Biochemist: The target is a periplasmic or secreted lipoprotein, or possibly one domain of it: MPKLKVLSGVDLIKLFEDFGFSVISQKGSHIKILRLHQGERQVLVFPNHKEIDKGTLKAIYRQATKYIPESELKGQFYYE

The starting binder is a nanobody, numbered sequentially along its chain: QVQLQESGGGLVQAGGSLRLSCKASGISSNRFSATWYRQAPGKERELVALINVRGESDTVDSVKGRFTISRDNVQNTVYLEMNNLKPEDTAVYYCNAKLPGTVEQYWGQGTQVTVSS

A model of the two together, with the target as the first chain:
Amino acid sequence: MPKLKVLSGVDLIKLFEDFGFSVISQKGSHIKILRLHQGERQVLVFPNHKEIDKGTLKAIYRQATKYIPESELKGQFYYE
Amino acid sequence: QVQLQESGGGLVQAGGSLRLSCKASGISSNRFSATWYRQAPGKERELVALINVRGESDTVDSVKGRFTISRDNVQNTVYLEMNNLKPEDTAVYYCNAKLPGTVEQYWGQGTQVTVSS
Repeated sequence: MPKLKVLSGVDLIKLFEDFGFSVISQKGSHIKILRLHQGERQVLVFPNHKEIDKGTLKAIYRQATKYIPESELKGQFYYE
Repeated sequence: QVQLQESGGGLVQAGGSLRLSCKASGISSNRFSATWYRQAPGKERELVALINVRGESDTVDSVKGRFTISRDNVQNTVYLEMNNLKPEDTAVYYCNAKLPGTVEQYWGQGTQVTVSS
């Protein structure tokens, strides 16, 4: 059973930057990131917490799979 | 410690060209992302062009084919080449840079571009 990693908002920034995203704003504790990909603006939003709640982290993962193939993303969020 | 200095703005006739520069000092990494924004009188600041940490770039539809963003990693300078300028492009143009792995972002003071008809 794959185990979900413990990730922070900074970890997610670094993770998503490798897929071409950039931070474009922060409103309160929430960070908005953006990439322009094949003529499409792709946006993700997540909290900038030192430890993101597991339920929240799973939701972020699901949203990100709309833009990033799950095969490339799963190892970033889960241990093997 | 990171400071951004925009230059290259000015008054230009419609159909003309300008090249904006954004010199970043205090950056030790060649993996920063940059965005050009503009703000016209009475309008909200809007994104114009982006270059990501991987060096991939794009522009919004309203300026596609006319504006090009690029980066010189040796000089730590970001450029916005603006061609076929229209009066609607009149605005203050701002450079924004973001260091990898942080929420830290830096803004320049802005440079005025005025396109006369």

Structural biologist: All the structures and effects on binding here come from prediction, so they are presumably reasonable estimates, but none is a measurement.

Biochemist: What does K98V do in the binder's CDR3?

Structural biologist: Predicted affinity is much higher, and this mutant becomes the baseline. Lys98 lies against the target's Val23 and Ile24 and hydrogen-bonds to the Val23 backbone. Valine keeps only the contact with Val23. A short hydrophobic side chain may suit this strand better than a flexible, charged one that is costly to shield from water.

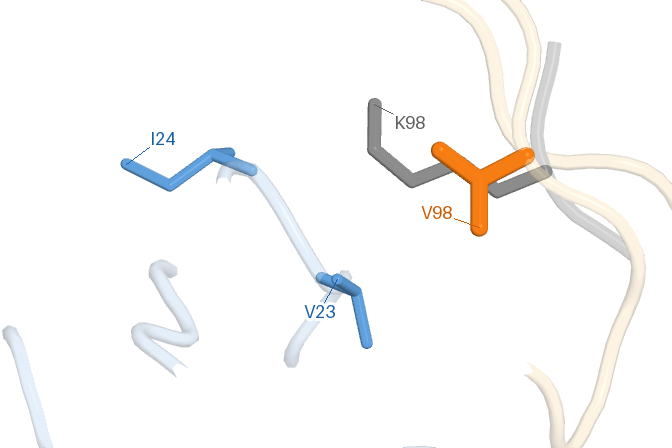
K98V beside the target's Val23 and Ile24, with the old side chain in gray, the new one in orange and target residues in blue. Dashes in these pictures mark polar contacts in a single prediction; some don't hold up in repeat predictions, and the text doesn't count them.

Biochemist: And D58V, in CDR2?

Structural biologist: That mutant is predicted to bind more weakly, so Asp58 stays. Both aspartate and valine rest against the target's Leu36. Valine looks like a natural partner for leucine, but it gains no new contact, and the contacts leave the loss unexplained.

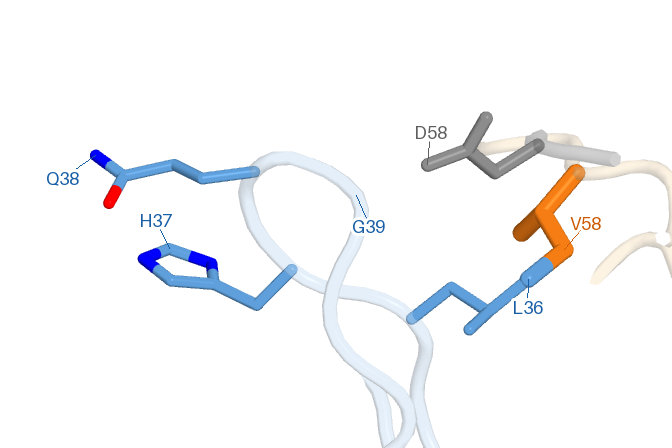
D58V with the target's Leu36, His37, Gln38 and Gly39.

Biochemist: How does P100R fare in CDR3?

Structural biologist: Predicted affinity is about the same, and the baseline stands. Pro100 only grazes the target's Glu17, and so does arginine. The opposite charges could pair in principle, but no salt bridge appears.

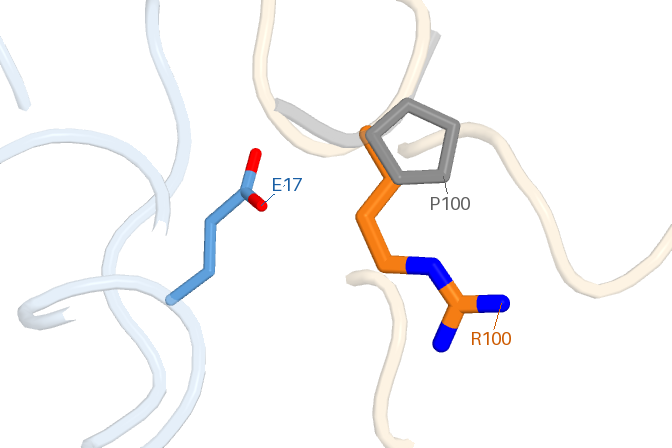
P100R near the target's Glu17.

Biochemist: What about S33T in CDR1?

Structural biologist: The substitution is computed to be unfavorable, and Ser33 stays. In the baseline, this serine just brushes the target's Ser22. Threonine presses against Ser22 and hydrogen-bonds to it, but the binder's Val53 loses its contact with the target's Glu17. The extra methyl group may shift the binder enough to outweigh the local gain.

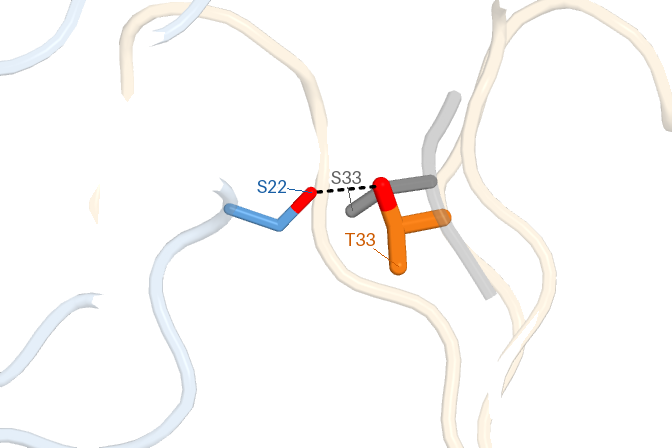
S33T with the target's Ser22.

Biochemist: Does R31P, also in CDR1, change anything?

Structural biologist: It is computed to be roughly neutral and is not carried forward. Neither arginine nor proline makes lasting contact with the target, which probably explains why such a drastic change in chemistry is tolerated.

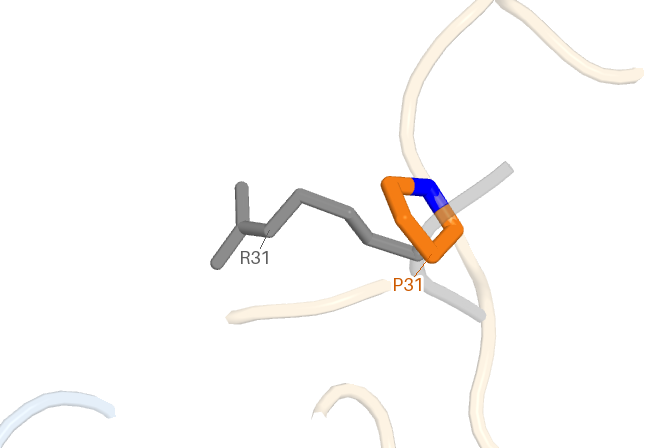
R31P, with no target residue near enough to be drawn.

Biochemist: What happens with T102S in CDR3?

Structural biologist: The mutant is predicted to bind about as tightly as the baseline, which keeps Thr102. Either side chain only skims the target's Ile13 and Val23. The binder's Gln105 picks up a hydrogen bond to the backbone of the target's Ile24, without evident benefit.

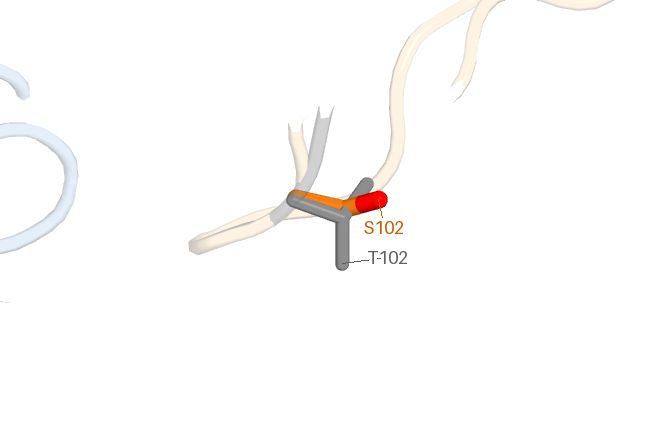
T102S, with no target residue in close range.

Biochemist: And V53K in CDR2?

Structural biologist: Predicted affinity is lower, so Val53 remains. Valine sits against Glu17 on the target's helix. Lysine preserves that contact and adds salt bridges to Glu17 and Asp18, which looks attractive on paper. Exposed charge pairs often gain little, though, because water already solvates both partners, and that gain may not pay for immobilizing a long side chain.

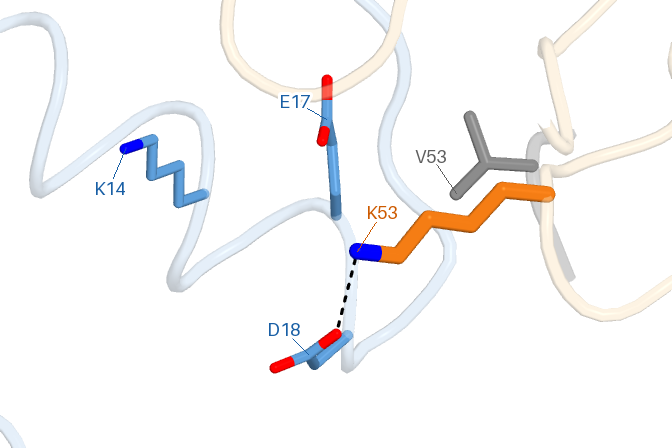
V53K with the target's Lys14, Glu17 and Asp18.

Biochemist: What is the effect of T59F, at the far end of CDR2?

Structural biologist: It is computed to be strongly unfavorable, and the baseline is unchanged. Threonine and phenylalanine both make only glancing contact with the target's Leu36, so the contacts don't account for the drop. The ring might disturb the nanobody's own local structure.

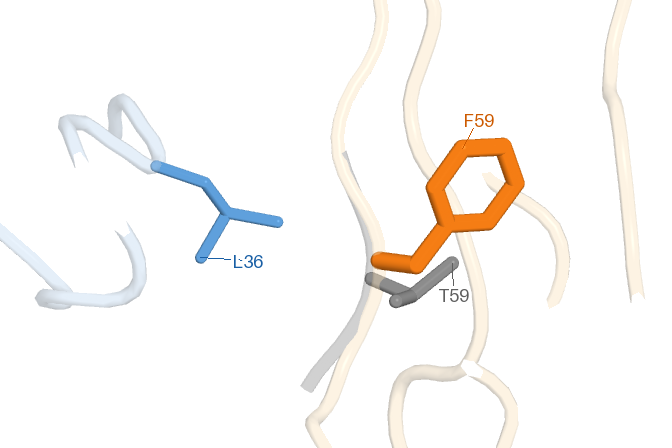
T59F near the target's Leu36.

Biochemist: How about G101L in CDR3?

Structural biologist: This mutant is predicted to bind far more weakly and is set aside. Gly101 hydrogen-bonds through its backbone to the target's Glu17. With leucine, the binder has no reliably predicted placement on the target, so there are no new contacts to interpret. Glycine may permit a close approach or a backbone bend that leucine cannot.

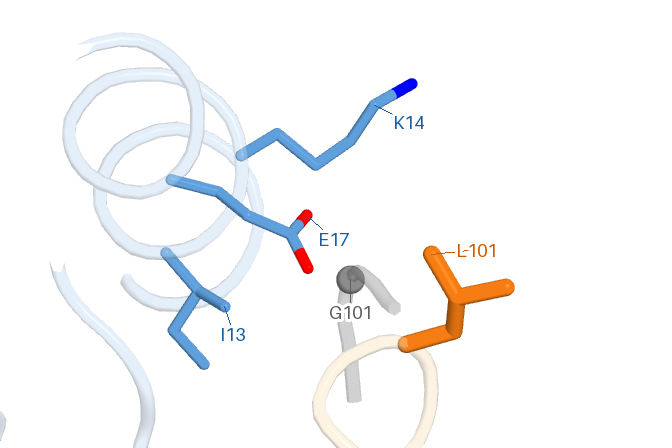
G101L with the target's Ile13, Lys14 and Glu17.

Biochemist: What does L50Y do at the start of CDR2?

Structural biologist: Predicted affinity is much lower, and Leu50 stays. Leucine lies against the target's Ser22, whereas tyrosine contacts Leu36 and hydrogen-bonds to the Gly20 backbone. Meanwhile the binder's Asn52 loses its own bond to that backbone, and Val53 comes away from the target's Glu17. The larger ring seems to make its contacts at its neighbors' expense.

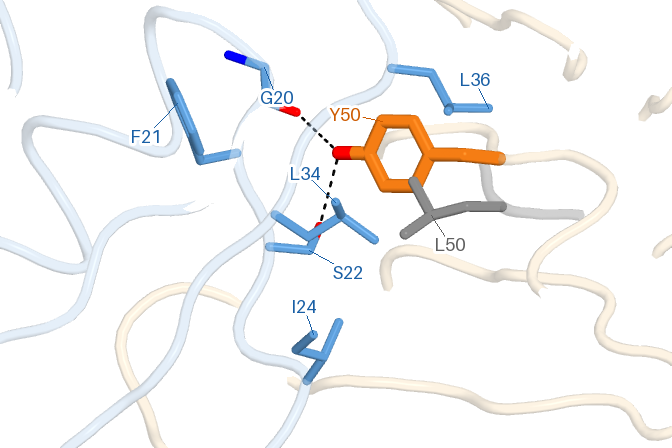
L50Y with the target's Gly20, Phe21, Ser22, Ile24, Leu34 and Leu36.

Biochemist: Back in CDR3, what about T102L?

Structural biologist: Predicted affinity is essentially unchanged, so the baseline holds. Leucine gets no more purchase on the target's Ile13 and Val23 than threonine does. With serine also neutral, this position appears too peripheral for size or polarity to matter much.

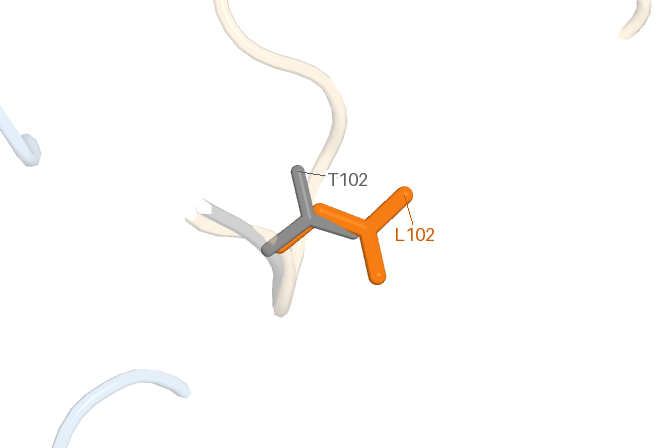
T102L, with no target residue close enough to show.

Biochemist: And L50D in CDR2?

Structural biologist: The mutant is predicted to bind more weakly and is dropped. Aspartate trades leucine's contact with the target's Ser22 for contact with Leu36 and a hydrogen bond to its backbone. Elsewhere, the binder's Ser33 bonds to Ser22, its Leu47 meets Leu36, and its Asp58 bonds to the target's Gln38 backbone. Yet the bond from the binder's Asn52 to Gly20 disappears, as it does with tyrosine. I infer that Leu50 supports an arrangement of CDR2 worth more than these additions.

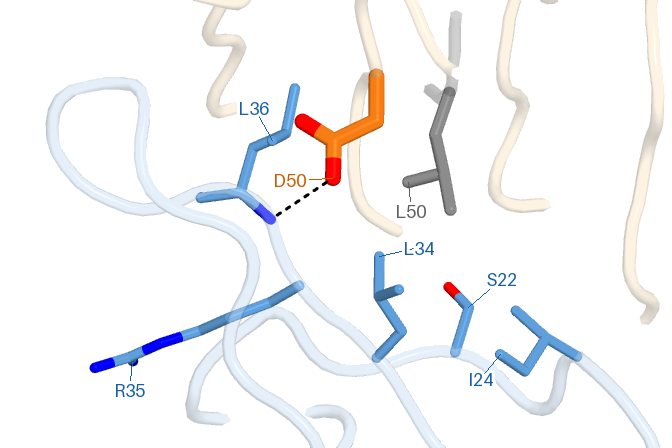
L50D with the target's Ser22, Ile24, Leu34, Arg35 and Leu36.

Biochemist: How does G101D turn out in CDR3?

Structural biologist: It is computed to be highly unfavorable, so Gly101 remains. The backbone hydrogen bond to the target's Glu17 is gone, and aspartate only brushes Lys14. The binder's Arg31 gains a salt bridge to Glu17 and its Leu50 reaches the target's Leu36, but Asn52 again loses its bond to Gly20. Since both leucine and aspartate fare so poorly, the likely problem is having a side chain here at all.

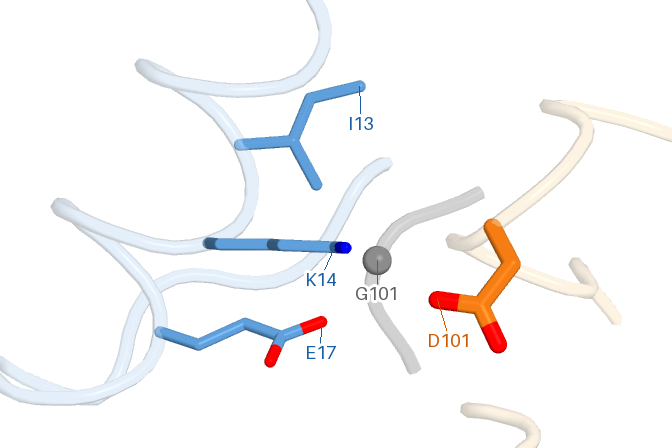
G101D with the target's Ile13, Lys14 and Glu17.

Biochemist: What about S33L in CDR1?

Structural biologist: Predicted affinity is far lower, and the baseline keeps its serine. Ser33 lightly touches the target's Ser22, while the leucine mutant yields no dependable model of the complex. Together with the milder loss for threonine, this suggests a tight space where the penalty grows with size.

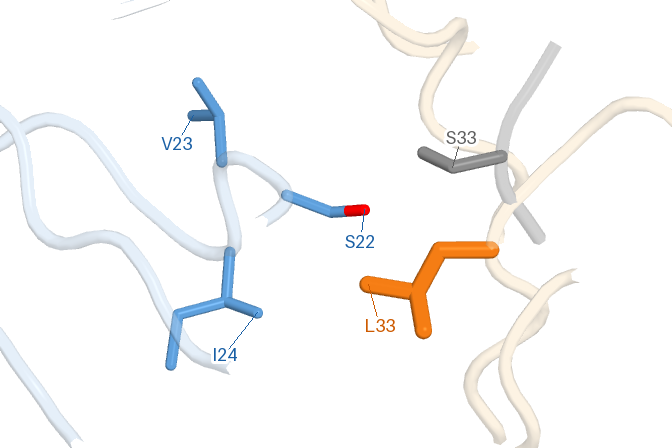
S33L with the target's Ser22, Val23 and Ile24.

Biochemist: And L99F in CDR3?

Structural biologist: That substitution is computed to be unfavorable, and Leu99 stays. Both residues make only marginal contact with the target's Glu17, but with phenylalanine the binder's Val53 no longer rests on that glutamate. The effect may be indirect, with the ring nudging the neighboring loops.

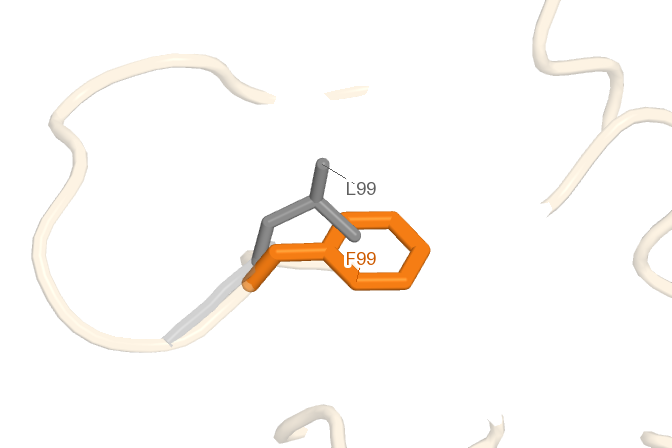
L99F, with no target residue near enough to appear.

Biochemist: What does D58S do in CDR2?

Structural biologist: This mutant is predicted to bind more tightly and becomes the baseline, carrying Val98 and Ser58. Serine lies against the target's Leu36 just as aspartate does, so the contacts don't show why. Losing the charge cannot be the whole reason, because valine also removes it and is unfavorable. A small, neutral, polar side chain may simply fit this spot best.

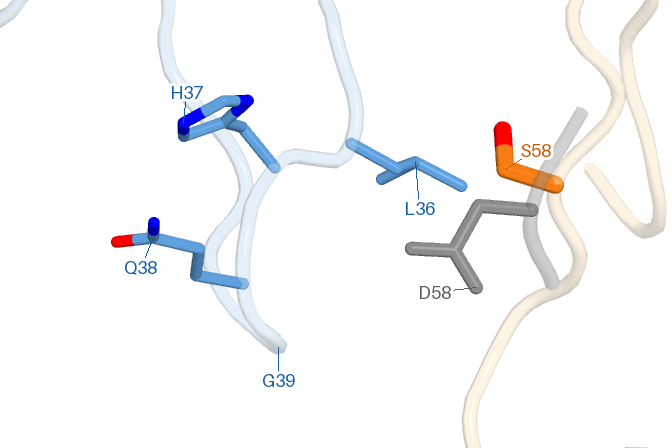
D58S with the target's Leu36, His37, Gln38 and Gly39.

Biochemist: And Q105S in CDR3?

Structural biologist: Predicted affinity is higher, and the substitution joins the baseline. In the preceding baseline, Gln105 hydrogen-bonds to the backbone of the target's Ile24, whereas serine makes no persistent contact. The contacts don't explain the gain, though that bond comes and goes between models and may be worth little.

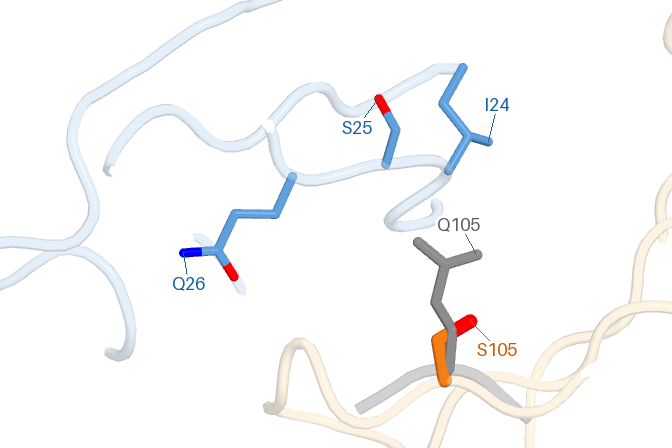
Q105S with the target's Ile24, Ser25 and Gln26.

Biochemist: Which design comes out best overall?

Structural biologist: The one combining K98V, D58S and Q105S. It is predicted to bind much more tightly than the starting nanobody, and its interface is modelled with confidence. Its sequence is: QVQLQESGGGLVQAGGSLRLSCKASGISSNRFSATWYRQAPGKERELVALINVRGESSTVDSVKGRFTISRDNVQNTVYLEMNNLKPEDTAVYYCNAVLPGTVESYWGQGTQVTVSS

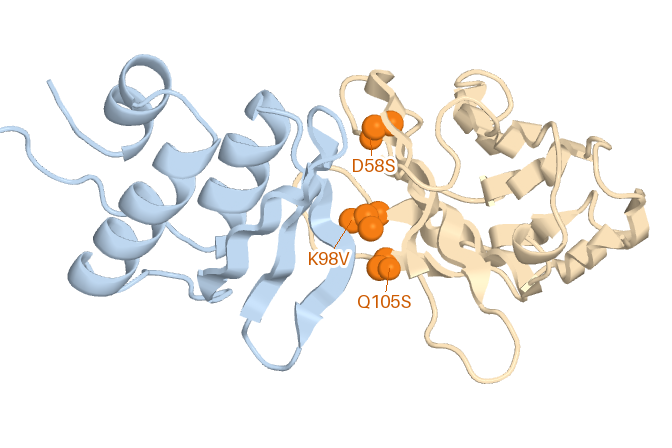
The final complex, with the target in pale blue, the binder in pale orange and the side chains that differ from the start as orange spheres.

Biochemist: So what does this target want from a binder?

Structural biologist: The predictions favor compact side chains against its strands and hydrogen bonds around the end of its helix. In CDR3, that means a small hydrophobic residue at 98 against the target's Val23, and glycine at 101, whose backbone bonds to Glu17. In CDR2, they favor Leu50 against the target's Ser22, Val53 against Glu17, and a small polar residue at 58 beside Leu36. Serine is preferred at the binder's positions 33 and 105.

The binder's Asn52 and Arg54 bond to the backbones of the target's Gly20 and Asp18, and its Val103 lies against Gln26 and Ile31. These also carry the modelled interface, although no substitution tests them directly. Binder positions 31, 100 and 102 tolerate the changes tried.

The predictions argue against a side chain at 101, extra bulk at 33, aromatic rings at 50, 59 and 99, aspartate at 50, lysine at 53 and valine at 58. They also discourage adding a salt bridge or hydrogen bond that costs the binder Asn52's link to Gly20 or Val53's contact with Glu17.